Changing a Minibinder Against a PilZ Domain, One Mutant at a Time

The surface covered here is strongly basic: a loop near the target's start, rich in arginine, lies beside strands and a second loop that add polar groups, an exposed tryptophan and one acidic residue. The target is a type IV pilus assembly PilZ protein from Rhizobium; PilZ domains are best known for sensing the bacterial messenger cyclic di-GMP. The binder is a 66-residue minibinder.

Everything below, structures and changes in binding alike, was computed by a structure prediction model and not measured in a laboratory.

Target sequence: MDGRRDHRKRTFIGAKILLNGGASVLDCVVKDLSEGGARLSVNGAVAVPAEFDLKLSDSRSFHCRVTWRRLESLGVSFQVP
Starting binder sequence: SLPVSFNDASDIIIDALEANGKYDAADAIMDVFNKGAATIEVGGRTFDLDRLTKDDVDYIIRVLAQ

Predicted structure:
Amino acid sequence: MDGRRDHRKRTFIGAKILLNGGASVLDCVVKDLSEGGARLSVNGAVAVPAEFDLKLSDSRSFHCRVTWRRLESLGVSFQVP
Amino acid sequence: SLPVSFNDASDIIIDALEANGKYDAADAIMDVFNKGAATIEVGGRTFDLDRLTKDDVDYIIRVLAQ
């Protein structure tokens, strides 16, 4: 038996959503990560601003714009300089 | 039936599909989740992803892992 190994895998990277100019943070988990965006798991997604900085636990940082919201998740696009 | 959060349900569903070797189905449902869909249709039934129960998760797995 040879199971397929080329399918898309979930990402489980801890991250912080930076709010109020960095004065407060929300914890989240990056569930899917691409070059242009991500899906984030976060409690209180409705309260997250439309744009924010995201800092991953592996030191990567992104400026994000929210593309969609559900109760516990956000889709974001990454903004380039 | 007991409620299951979307974050838990989505992980449980994808884990089960992968464990059963249903990689195309896992990829397909991941794409639905990544688009922020409010609902999915499985086996002719429509499920609200913000109102899933344990029975809903079990049904989704049973149908998609066939």

In the starting model, binder helix 1 placed D11, D15 and E18 around the target's R10, with N7 near the target's S41 and E72. Helix 2 set D24 and D27 against the target's R4, and N34 against its D32 and R39. In a binder loop, D50 paired with the target's R70. Each mutant below was compared with the best design so far, which at first was this one.

1. The first swap was I14V, in the middle of helix 1. The mutant is predicted to bind more weakly, so the starting design remained the best so far. I14 had packed on the target's R10, and V14 still did. Elsewhere, F6 gained packing on the target's W68 and R70, while D11 lost a backbone hydrogen bond to R10. Valine is slightly smaller than isoleucine, so it probably covers the arginine less well.

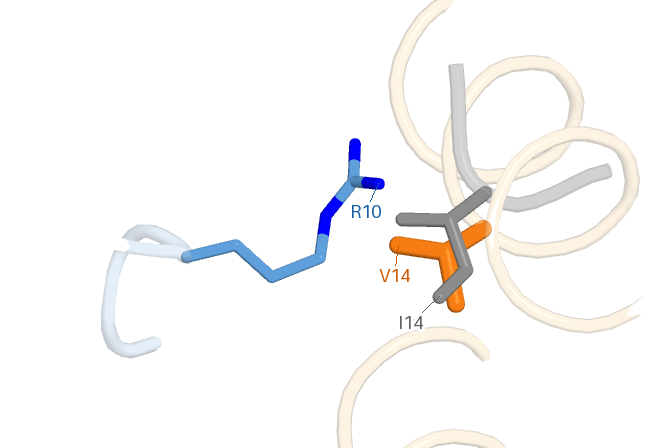
I14V beside the target's R10, with the old side chain in gray, the new one in orange and the target in blue. Each close-up shows one of several predicted models, with close polar atoms joined by dashes; some don't hold up in repeat predictions, and the text doesn't count them.

2. Next came D27S + D50G, one swap in helix 2 and one in a loop. Together they are predicted to be strongly deleterious, and neither was kept. D27 had formed a salt bridge with the target's R4, packed on H7 and hydrogen-bonded to the backbone of R8; D50 had formed a salt bridge with the target's R70. The new residues could not be placed reliably. Both swaps remove a negative charge facing an arginine, a likely cost, though the pair cannot say which loss mattered more.

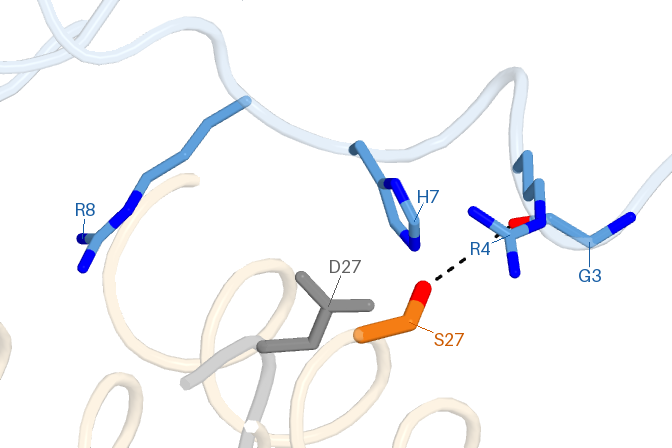
D27S, with the target's G3, R4, H7 and R8.

3. F6E changed a residue near the start of helix 1. It is predicted to be neutral, and F6 stayed in the best design so far. F6 had contributed only a backbone hydrogen bond to the target's E72. E6 used its side chain instead, packing on the target's R70 and hydrogen-bonding to S73. Neighboring N7 gained a hydrogen bond to the target's R39 but lost one to E72, so gains and losses may roughly cancel.

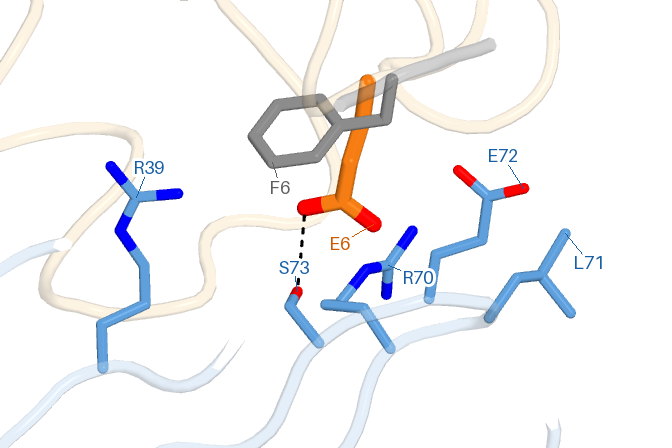
F6E, with the target's R39, R70, L71, E72 and S73.

4. N7D + D27Q altered both helices at once. This mutant scores far below the best design so far, which was left unchanged. N7 had hydrogen-bonded to the target's S41 and E72, and D27 had held R4 by charge. Neither replacement had a trustworthy position. One swap adds a negative charge and the other removes one, and this mutant alone cannot divide the blame.

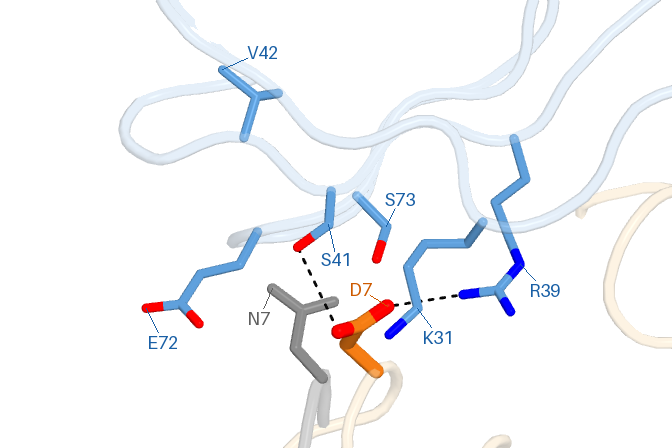
N7D, with the target's K31, R39, S41, V42, E72 and S73.

5. D11T + E18F replaced two acidic residues of helix 1. The mutant is expected to be a much weaker binder, and both acids were retained. D11 had formed salt bridges with the target's R10 and K31; E18 had paired with R10 and also touched H7. The new side chains were not confidently placed. Losing two negative charges beside a basic patch is a plausible reason, with the two shares unknown.

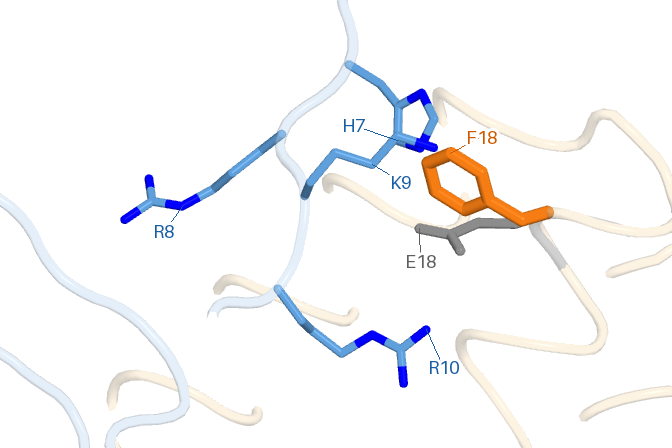
E18F, laid onto the earlier design's pose, with the target's H7, R8, K9 and R10.

6. D27Q + A38D paired a helix 2 swap with one in the loop that follows. The prediction is a large loss of binding, so the design to beat did not change. D27 had its salt bridge with the target's R4, whereas A38 had only grazed R70. No dependable contacts could be read for either new residue. Glutamine is polar but uncharged and cannot replace the salt bridge, which may explain part of the loss; the effect of D38 is not separable.

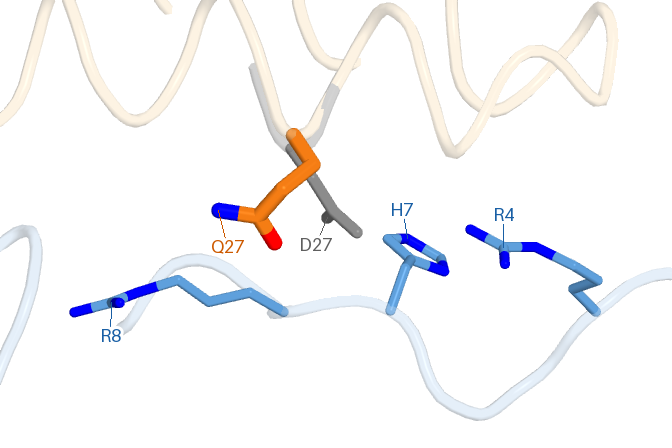
D27Q, laid onto the earlier design's pose, with the target's R4, H7 and R8.

7. A38Q + D50V changed two loop positions. It too is predicted to impair binding severely, and was set aside. D50 had combined a salt bridge to the target's R70 with packing on L71, while A38 made only slight contact with R70. The replacements' positions were too uncertain to interpret. Valine carries no charge to offer R70, a probable penalty, but A38Q could also have contributed.

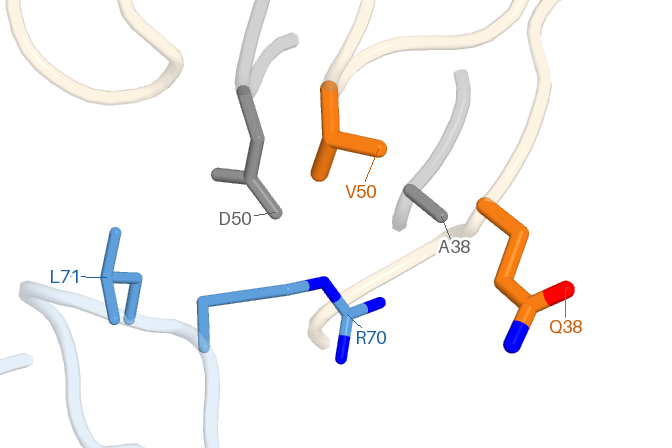
D50V and A38Q, with the target's R70 and L71.

8. F6D returned to the start of helix 1. The mutant is predicted to bind more tightly, and D6 was carried forward in a new best design so far. F6 had offered a backbone hydrogen bond to the target's E72; D6 hydrogen-bonded to S73, despite lying near the like charge of E72. N7 now also hydrogen-bonded to the target's R39 and S73 and packed on S41, although it lost a bond to E72. A small polar side chain probably suits this polar edge better than phenylalanine does.

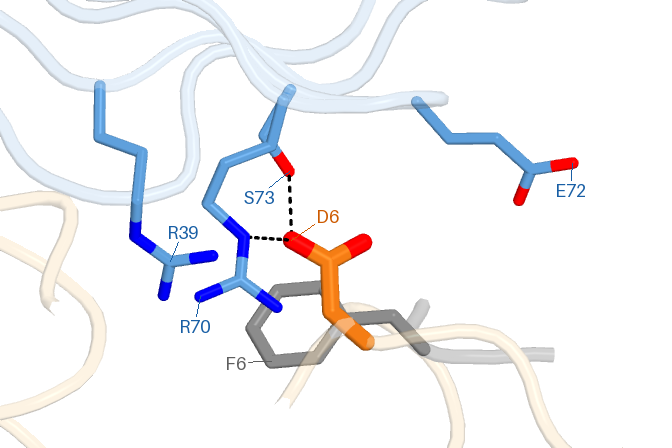
F6D, with the target's R39, R70, E72 and S73.

9. I14Y + Y23W put a new aromatic residue on each helix. This mutant is expected to be a weaker binder than the design carrying D6, which was kept. Y14 still packed on the target's R10, as I14 had. Y23 had packed on the target's R4, R5 and H7, but W23 held no lasting contact. E18 also lost its salt bridge with R10. The larger side chains may fit poorly, though the two swaps were not tested apart.

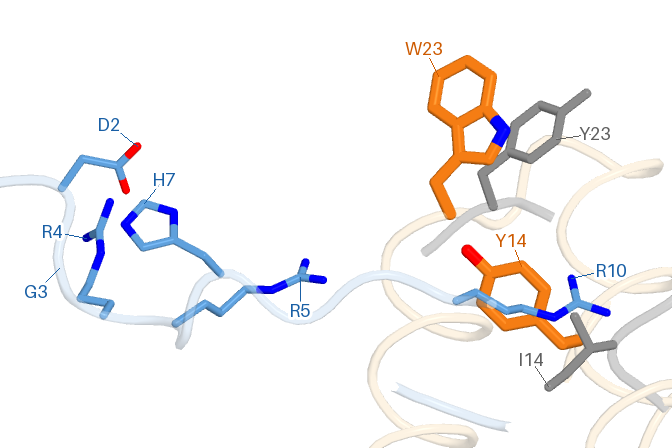
Y23W and I14Y, with the target's D2, G3, R4, R5, H7 and R10.

10. N34M + A38L introduced greasier side chains in helix 2 and the following loop. The mutant scores far below the best design so far, and neither swap was adopted. N34 had hydrogen-bonded to the target's D32 and R39. M34 packed widely instead, on the target's R8, D32, L33, S34 and A38, but lost those bonds; binder residue L38 touched R70 only lightly, like the alanine before it. D50 also lost its packing on R70 and L71. Extra packing probably did not repay the lost polar contacts, with A38L's part unresolved.

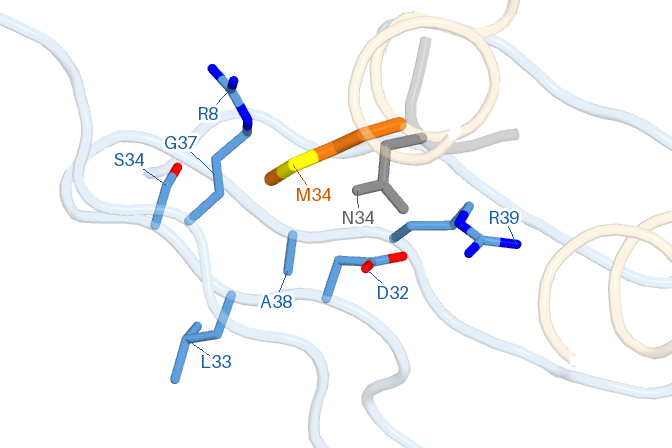
N34M, with the target's R8, D32, L33, S34, G37, A38 and R39.

11. D11G + F33M touched both helices. It is predicted to be strongly deleterious, and the design with D6 went on unchanged. D11 had held salt bridges with the target's R10 and K31; F33 had made only marginal contact with R39 and W68. Neither new residue settled into a reliable position. Glycine has no side chain to carry the charge, a likely part of the cost, but F33M may have added to it.

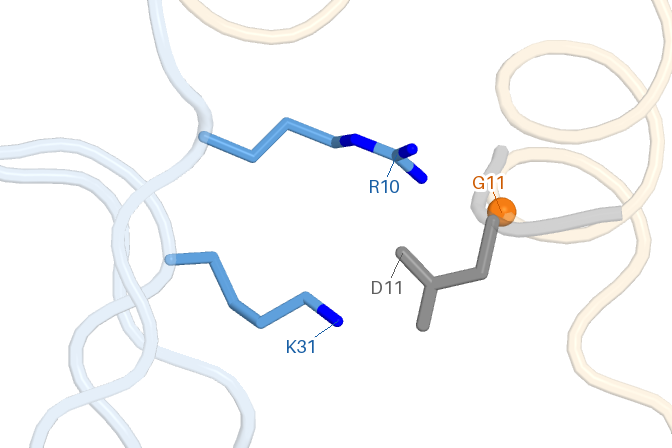
D11G, laid onto the earlier design's pose, with the target's R10 and K31.

12. L49M was a swap of one hydrophobic residue for another, in the loop beside D50. It is predicted to make almost no difference, and L49 was kept. L49 had no steady contact with the target, and M49 only brushed R70. Around it, N34 regained a backbone hydrogen bond to the target's W68, while N7 lost its bond to S73 and D11 its salt bridge with R10. Little direct contact before or after fits a neutral result.

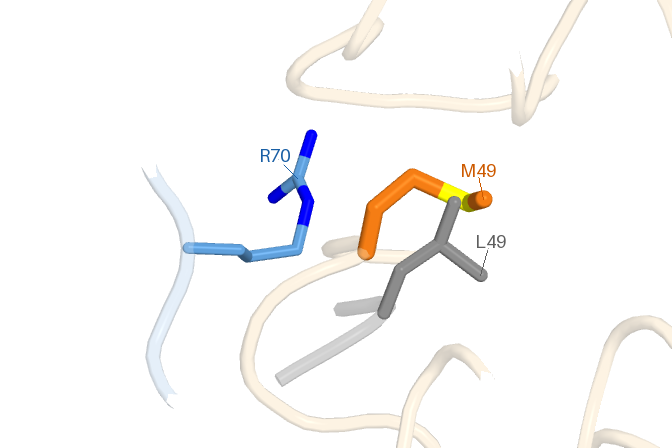
L49M, with the target's R70.

13. G36F put a large aromatic ring into the loop after helix 2. The mutant is predicted to bind far more weakly, so glycine remained. G36 had lain close to the target's W68 and R70 with only faint contact, and F36 could not be placed with confidence. The likeliest inference is bulk: a spot held by the smallest residue may have no room for a ring.

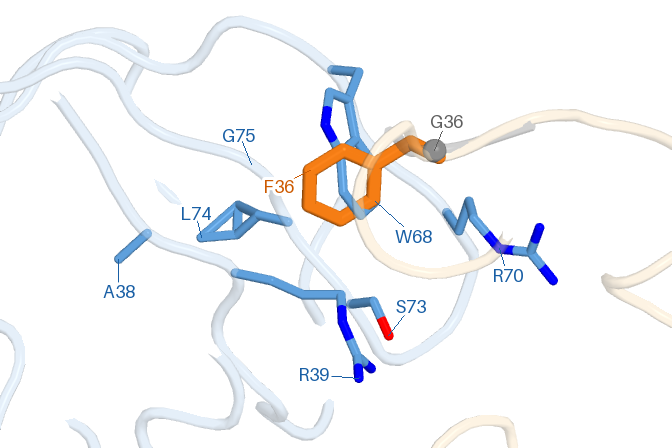
G36F, laid onto the earlier design's pose, with the target's A38, R39, W68, R70, S73, L74 and G75.

14. D24E + L49T joined a helix 2 swap to a loop swap. Together they are predicted to improve binding, and both joined D6 in a new best design so far. D24 had formed a salt bridge with the target's R4, yet E24 made no steady contact, and T49 just reached R70. These contacts do not explain the gain, and it cannot be assigned to either swap.

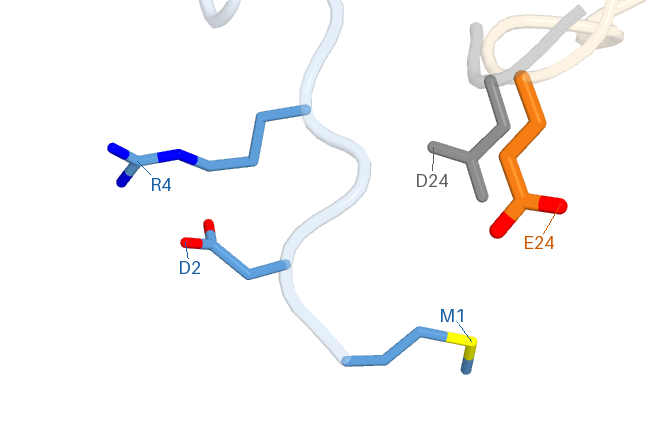
D24E, with the target's M1, D2 and R4.

15. N7Q lengthened a helix 1 side chain while keeping its amide. It is expected to be a much weaker binder, and N7 stayed. N7 had hydrogen-bonded to the target's R39, S41 and S73 and to the backbone of E72, while packing on S41. Q7 kept only the packing and the bond to S73. Since the chemical group is the same, the extra length is the probable problem.

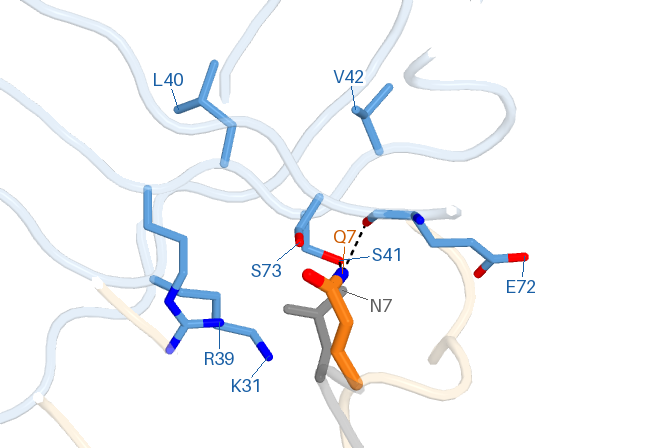
N7Q, with the target's K31, R39, L40, S41, V42, E72 and S73.

16. N7D kept the length at this position but exchanged the amide for an acid. The mutant scores far below the best design so far, which again kept N7. The hydrogen bonds to the target's R39, S41, S73 and E72 all disappeared, leaving D7 without steady contact. Asparagine and aspartate are nearly the same size, so the neutral amide itself appears to matter.

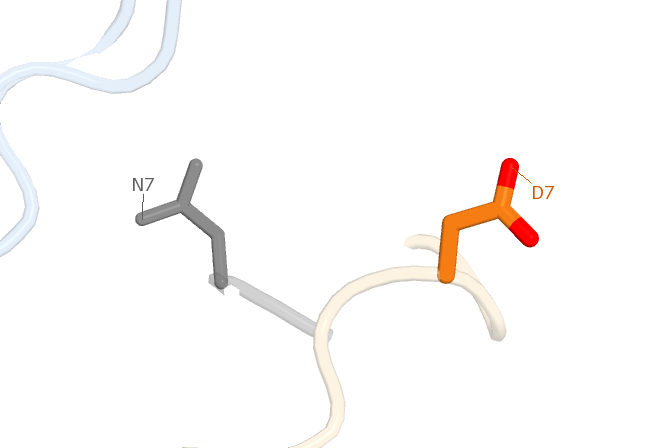
N7D, with the old binder laid onto the new pose and no target residue close enough to be drawn.

The best design overall carries F6D, D24E and L49T, and is predicted to bind much more tightly than the starting design.

Best binder sequence: SLPVSDNDASDIIIDALEANGKYEAADAIMDVFNKGAATIEVGGRTFDTDRLTKDDVDYIIRVLAQ

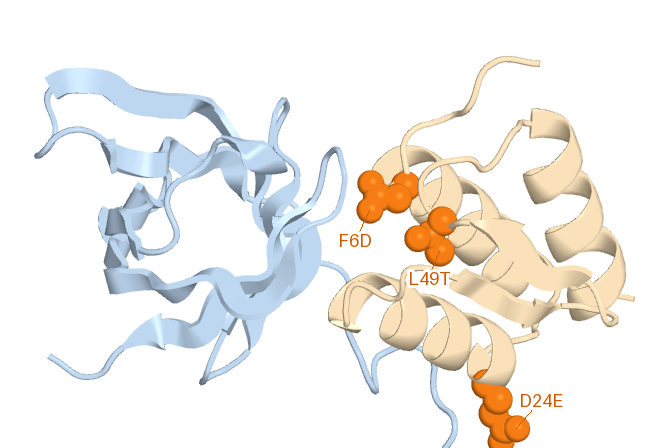
The whole complex, target in pale blue and binder in pale orange, with the side chains that differ from the start as orange spheres.

The predictions favor a binder that meets this target's basic surface with acids and its polar strand edge with small, exact polar groups. D11, D15 and E18 surround the target's R10, and D50 pairs with R70. Swaps removing the charge at 11, 18, 27 or 50 always came with large predicted losses, but always with a partner swap, so keeping these acids is prudent rather than proven. The clearest lesson is N7: it needs asparagine's amide at asparagine's length, since glutamine and aspartate each failed alone in the model. At position 6, aspartate is favored, while glutamate was about equal to phenylalanine. I14 is best left as it is, and N34's polar contacts with D32 and R39 look worth keeping. Avoid bulk at G36, and treat A38 cautiously, because each swap there came with another and a large predicted loss. Position 49 tolerated methionine, and threonine there belongs to a favorable pair with E24 whose benefit remains unexplained.